# A nanobody against a Pseudoalteromonas DUF3297 protein

The surface this nanobody covers on its target, a DUF3297 domain-containing protein from Pseudoalteromonas, is built from a short helix, several strands and the loops between them. It mixes hydrophobic side chains with polar and charged ones.

Target sequence: MTDKTDLPAIPDHLSINPRSKFYNEEILQHDIGVRFKGKERNDVEEYCISEGWIKTAAPKALDRFGQPMLIKSKGEVEVFFR

Starting nanobody: QVQLVESGGGLVQPGGSLRLSCAASGFTLSKNSMGWYRQAPGKQRELVARFVARYGANYADSVKGRFTISGDNAKNTVYLQMNSLKPEDTAVYYCNAREREGITGRGLGNYWGQGTQVTVSS

The two are predicted to dock like this:
Amino acid sequence: MTDKTDLPAIPDHLSINPRSKFYNEEILQHDIGVRFKGKERNDVEEYCISEGWIKTAAPKALDRFGQPMLIKSKGEVEVFFR
Amino acid sequence: QVQLVESGGGLVQPGGSLRLSCAASGFTLSKNSMGWYRQAPGKQRELVARFVARYGANYADSVKGRFTISGDNAKNTVYLQMNSLKPEDTAVYYCNAREREGITGRGLGNYWGQGTQVTVSS
């Protein structure tokens, strides 16, 4: 049995942050690809397909709550299982 | 080559405490994610806690307030402190490590330890 036959639906909104309500452990155990504006990205920490954005971490920067500083970029988002 | 070695399991009475350790080699805790799962006989394996560097921890509802996941980057080791143990916590506990720089998993590894038995009984 291959993992593709048991794959869950790709969520519209997903975050790697375990404190986020959009964190989903089941989905994150899979090998997931993200394309942003037609190019694959490996630095995406949160996305929303319907709203058309991704968030990526600024290196070594934290916000006032001690969380990684995130940069939001708007554009077409495609998400898939590899 | 990534290897995960769990330790610290055993037999304990209800209300007792145990501390599980998972030592990793070939894996960098500070850039990745480690977690604990458990599996009781006849049940599916379930997430207990996951630690993501930079963000913190997430816990199953059944263990919130009783279990704490933590990491020691210098020893490349993650811990699970289990307090106020109950018979329903009886299971084999597995350490899991995922190589993940973000949501994408571009062939990055997902590794499991061999498990350590925790038994909570009178």

All the complexes here are computer models, and the binding outcomes drawn from them are predictions, not measurements. Numbering runs sequentially along each chain and follows no antibody scheme. Mutations are always in the binder, and each variant is compared with the parent, the best design up to that point.

## The CDR2 and CDR3 loops

R54K, Y55L and G56L in CDR2, with R98F in CDR3, rank lower than the starting design. The loops become more hydrophobic, but neither molecule docks convincingly, so there are no contacts to explain the difference.

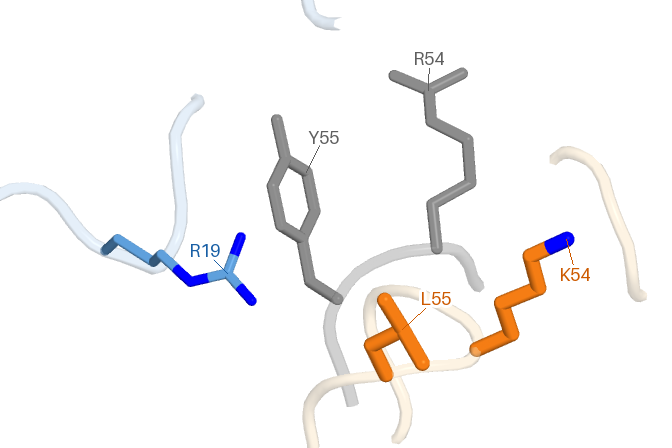
Y55L and R54K near target R19, with the old binder laid onto the new pose, old side chains gray, new ones orange and target residues blue. Only one of the repeated predictions is pictured each time, with dashes for its possible hydrogen bonds; only those that persist from model to model count as bonds in the text.

With Y55Q, A57Y, T104D and R106S, predicted affinity falls. CDR3 loses a positive charge and gains a negative one, though its placement is too uncertain to say what either would meet.

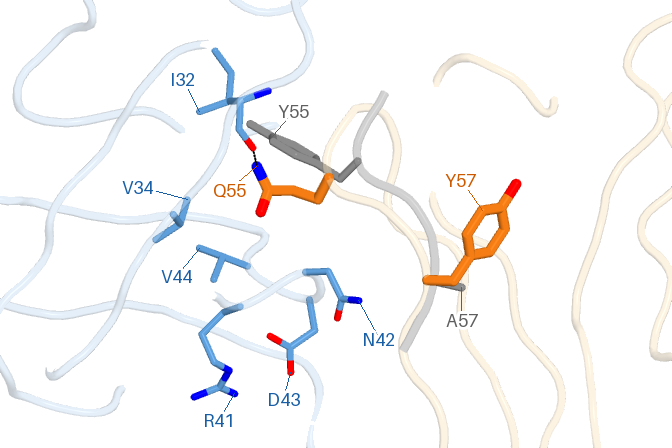
Y55Q and A57Y near target I32, V34 and R41 to V44, with the old binder overlaid on the new pose.

Y55I and G107V are predicted to impair binding. Both introduce β-branched side chains, which restrict the backbone, and the complex remains poorly defined.

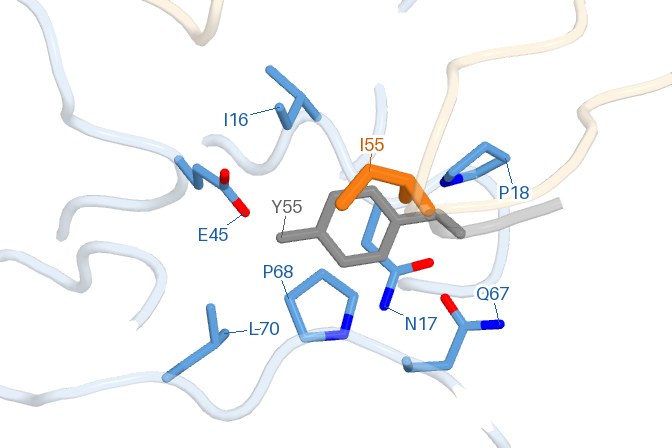
Y55I among target I16, N17, P18, E45 and P68.

The combination of Y55S, R100Q, G102V and G105M also ranks lower. No reliable binding mode emerges to interpret, and the starting design is still the parent.

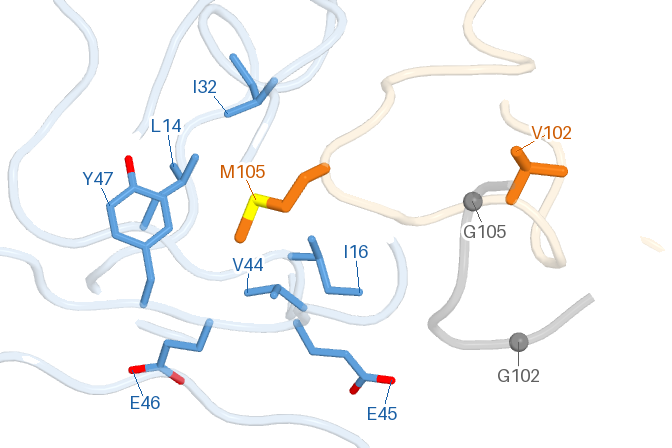
G105M and G102V near target L14, I16, I32 and V44 to Y47, with the old binder overlaid on the new pose.

With G105L alone, predicted affinity rises sharply, and this variant becomes the parent. The nanobody now has a definite pose, in which its L105 lies against target D31 and hydrogen-bonds to it through the binder's main chain. Nearby, binder I103 sits in a hydrophobic pocket lined by target L14, I16, I32, V44 and Y47. Leucine allows fewer backbone conformations than glycine, so it may help by shaping the loop as well as by adding surface.

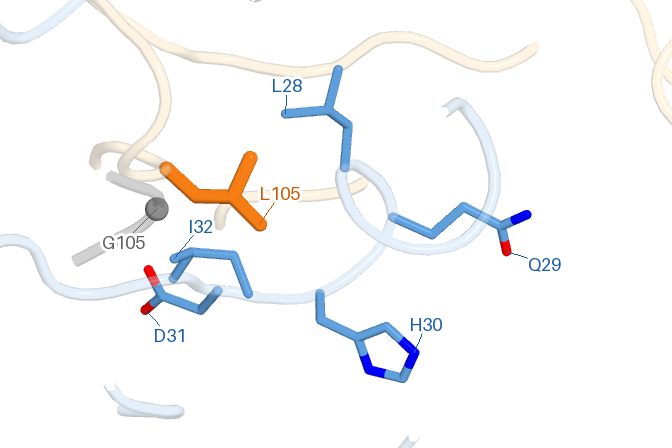
G105L beside target L28 to I32.

## The pocket and its rim

R98T with I103L makes the modelled interface deteriorate. In the parent, binder R98 forms a salt bridge with target E25 and rests on Q29; threonine only grazes Q29. Binder I103 fills the pocket and pairs its backbone with that of target V44, whereas leucine merely brushes target I16 and E45. Either loss could contribute, and this variant cannot separate them.

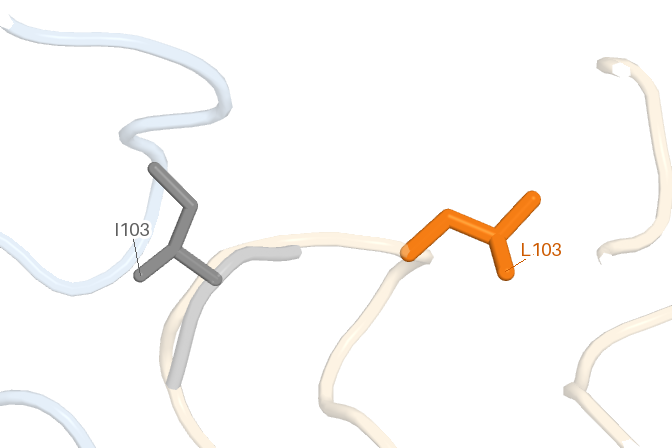
I103L, with the old binder overlaid on the new pose.

T104D decreases predicted affinity. The threonine hydrogen-bonds to the backbone of target I32 and leans on R82. Aspartate makes a salt bridge with target R82 and touches I32 and G33, but also approaches the like charge of target E40. The pose shifts: binder R54 gains contacts at target P68 and L70, while binder R50, V52 and Y55 lose contacts with target E25, P18 and E45, respectively. The new ion pair apparently does not pay for the repulsion and rearrangement.

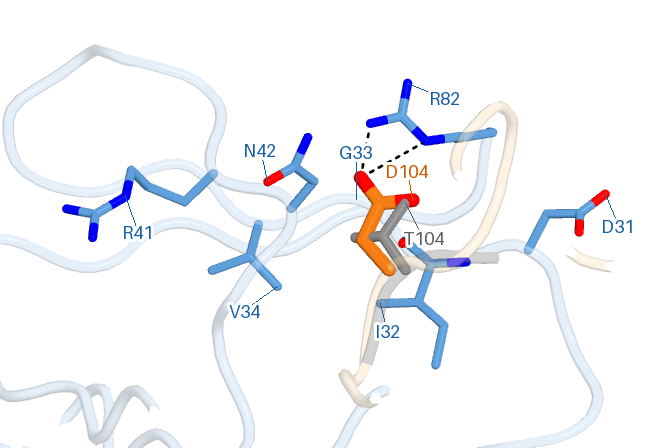
T104D with target I32, G33, R41, N42 and R82.

Pairing I103F with L105A ranks lower. Phenylalanine reaches further, to target S15, L28 and V34, and adds a backbone bond with I32. Alanine keeps the main-chain bond to target D31 but gives up leucine's packing there. Elsewhere, binder N58 meets target Y23 and binder N110 loses its bond to target Q29. A fuller pocket evidently does not guarantee a better design.

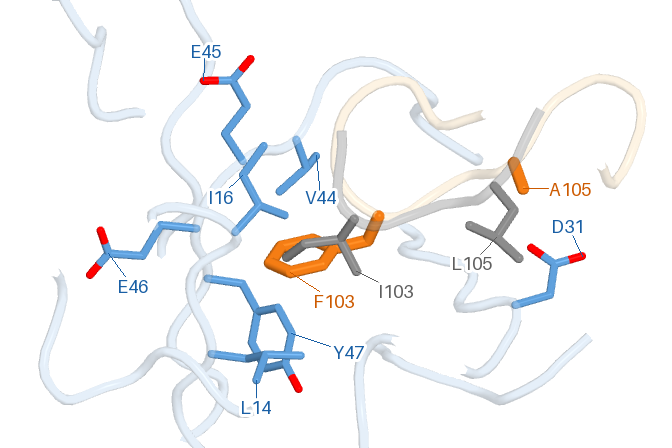
I103F and L105A with target L14, I16, D31 and V44 to Y47.

N110Y is predicted to impair binding. Asparagine's hydrogen bond to the backbone of target Q29 gives way to packing on that residue. Binder R98 also loses its contact with target Q29, and binder R100 its bond to target L28, which suggests that the ring crowds its neighbours at the helix.

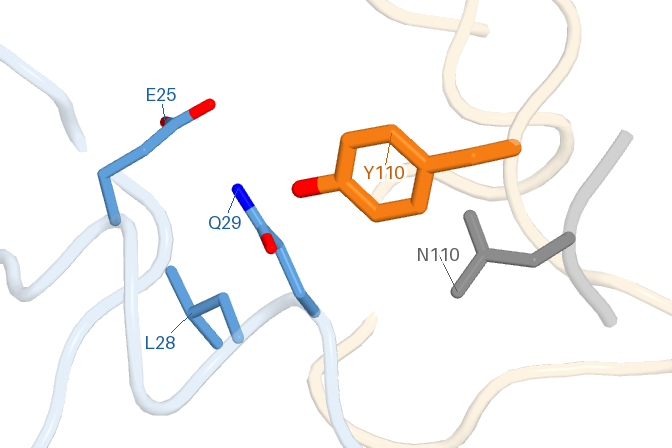
N110Y beside target E25, L28 and Q29.

Predicted affinity falls with L105N. Asparagine is close to leucine in size but polar, and it only skims target Q29 to I32, losing both the packing and the main-chain bond at D31. A new bond from binder T104 to the backbone of target R41 seems not to compensate.

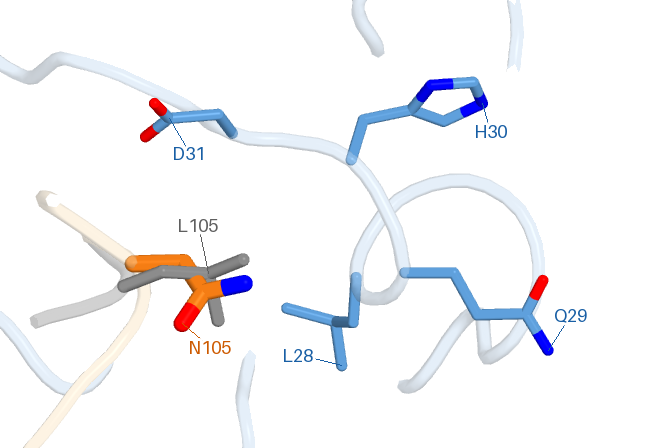
L105N beside target L28 to D31.

L105Q likewise ranks lower. The longer amide loses the same hold on target D31, while binder Y55 stops packing against target E45 and binder N110 loses its bond to target Q29. Together, the two amides suggest that leucine's nonpolar side chain matters, and that simply replacing glycine is not the whole benefit.

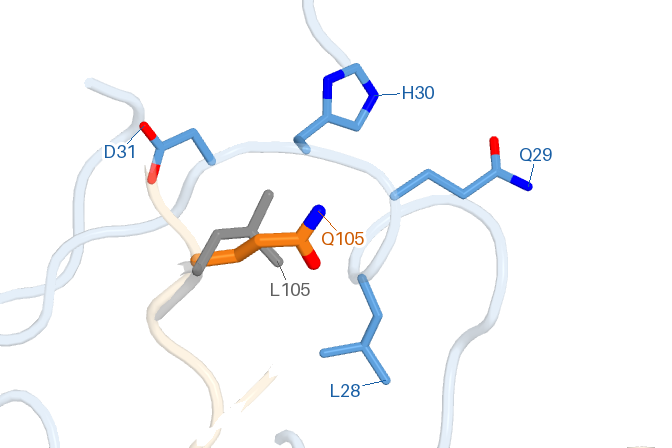
L105Q beside target L28 to D31.

## The acidic flanks at target E25 and E45

With R50G, R54M, G56S and R98F, predicted affinity falls steeply. The parent's R50 and R98 form salt bridges with target E25, and its R54 pairs with target E45 and rests on P68; binder G56 hardly reaches the target. The variant has no dependable pose. Removing these complementary charges together is a plausible cause, although no single arginine can be blamed.

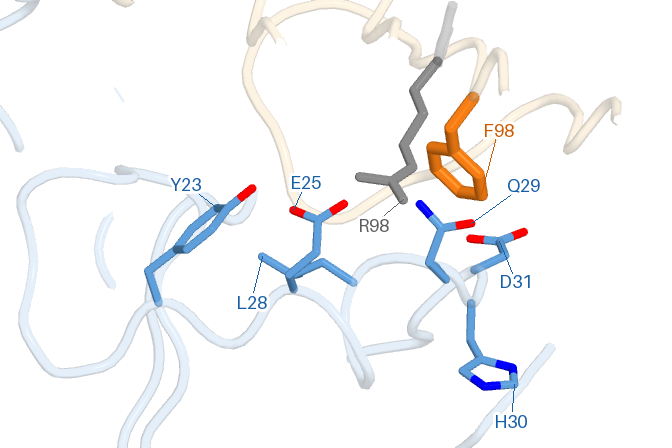
R98F with target Y23, E25 and L28 to D31.

Y55V, R100D, I103F and L105V rank far lower, again without a settled pose. In the parent, Y55 covers target I16 to P18 and P68 and hydrogen-bonds to E45, while binder R100 bonds to the backbone of target L28. Shrinking the first, reversing the charge of the second, and altering the residues at the pocket and its rim probably disturbs too many supports at once.

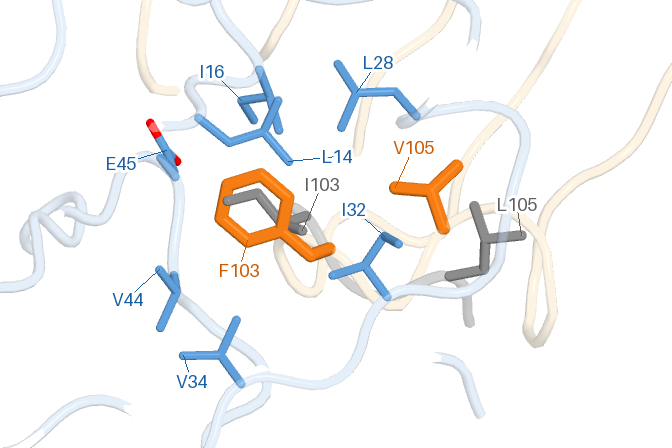
I103F and L105V with target L14, I16, L28, I32 and V44.

R98Q leaves predicted affinity essentially unchanged. Glutamine gives up the salt bridge to target E25 and the packing on Q29, and binder N110 loses its bond to target Q29. These contacts look useful but appear dispensable in this parent. That casts some suspicion on I103L in the earlier pair, though threonine at 98 need not behave like glutamine.

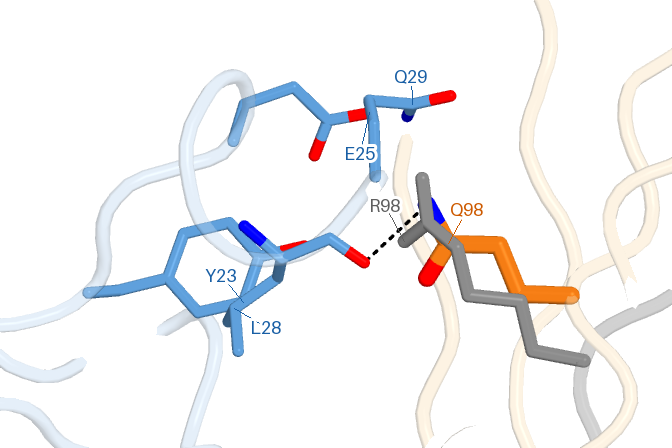
R98Q beside target Y23, E25, L28 and Q29.

## CDR3 along the target strands

The modelled interface improves with N58V, E101L, I103A and G107N, and all four pass into the new parent. Alanine at 103 largely vacates the pocket and loses the backbone pairing with target V44. Meanwhile binder L105 gains packing and a backbone bond with target I32, and binder R106 settles against target D31. Binder N107, replacing a glycine with no lasting contact, hydrogen-bonds to the backbone of target L28 and Q29 and, through its own main chain, to D31.

It looks as though the loop slides, bringing L105 toward the place I103 held. Binder V58 keeps the packing on target P18 without asparagine's hydrogen bond, and position 101 stays peripheral. Binder R50 loses its salt bridge and Y55 some packing, so the gain is a net one that belongs to the set.

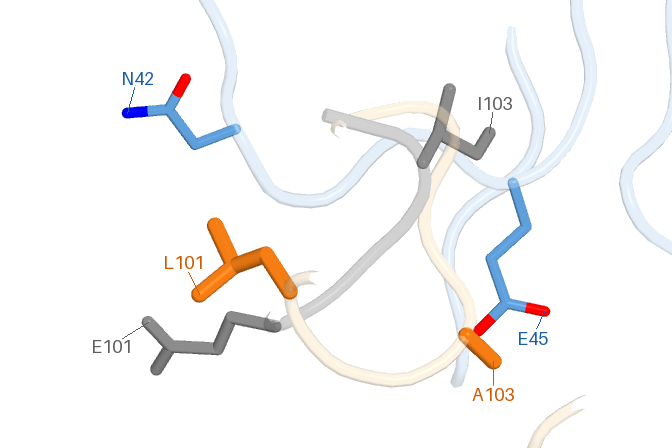
I103A and E101L near target N42 and E45, with the old binder overlaid on the new pose.

L101I with N110D greatly increases predicted affinity, and both are carried forward. Their own contacts do not explain it: before and after, position 101 only grazes target N42, and position 110 target Q29. The new packing is in CDR2, where V52 meets target Y23 and binder Y55 regains target I16, so the effect may be indirect. In this parent, binder L105 occupies the pocket fully.

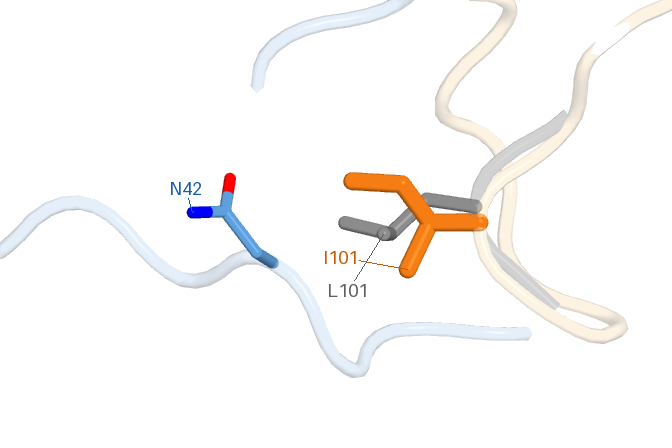
L101I beside target N42.

R54K, L105F, R106L and N107F make the modelled interface deteriorate severely. Lysine keeps the salt bridge to target E45 but leaves P68. Phenylalanine at 105 touches more of the pocket than leucine, yet loses the backbone bond with target I32. Leucine at 106 forfeits arginine's salt bridge to target D31 and hydrogen bond to N42, and phenylalanine at 107 trades a bond to the backbone of target Q29 for packing. Replacing directional polar contacts with bulk probably suits this rim poorly, though the mutations are not tested separately.

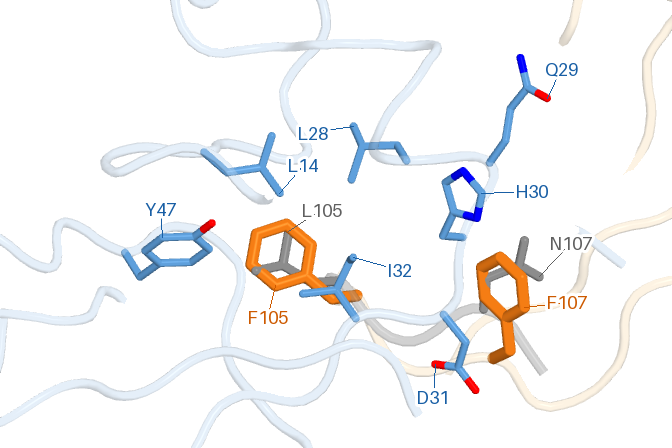
L105F and N107F with target L14, L28 to I32 and Y47.

## The whole interface

The best design carries N58V, E101I, I103A, G105L, G107N and N110D. It ranks far higher than the start, and its interface is predicted with confidence.

Final nanobody: QVQLVESGGGLVQPGGSLRLSCAASGFTLSKNSMGWYRQAPGKQRELVARFVARYGAVYADSVKGRFTISGDNAKNTVYLQMNSLKPEDTAVYYCNARERIGATLRNLGDYWGQGTQVTVSS

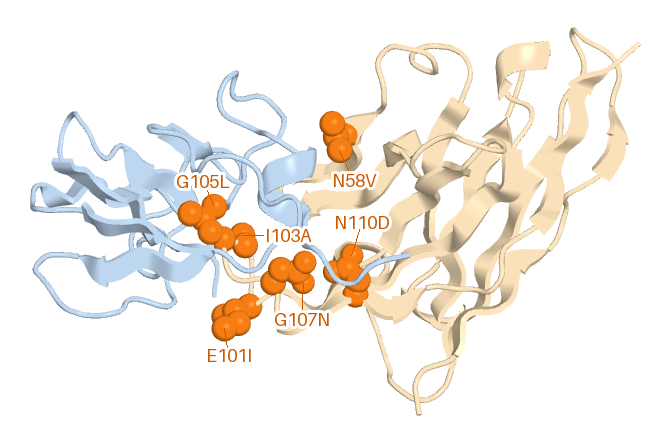
The final complex, with the target pale blue, the binder pale orange and side chains that differ from the start as orange spheres.

The predictions favor an aliphatic CDR3 anchor, here L105, in the pocket formed by target L14, I16, I32, V44 and Y47, with its backbone paired to target I32 and V44. Around it they favor polar partners: binder R106 for target D31 and N42, binder N107 for target Q29 and D31, and binder R100 for the backbone of target L28. A small residue at 103, isoleucine at 101 and aspartate at 110 accompany this arrangement, although their individual contributions are unresolved.

In CDR2, the favored design lays V52, Y55 and V58 over the nonpolar surface of target I16, P18 and Y23. Binder R54 and Y55 engage target E45, while binder R98 and framework Y37 and L47 meet target E25; glutamine at 98 is tolerated in an earlier parent.

The predictions argue against polar amides at binder position 105, aspartate at 104 and tyrosine at 110, each tested alone before the apparent loop shift. Less directly, they disfavor stripping several arginines at once, replacing Y55, or adding aromatic bulk in and around the pocket.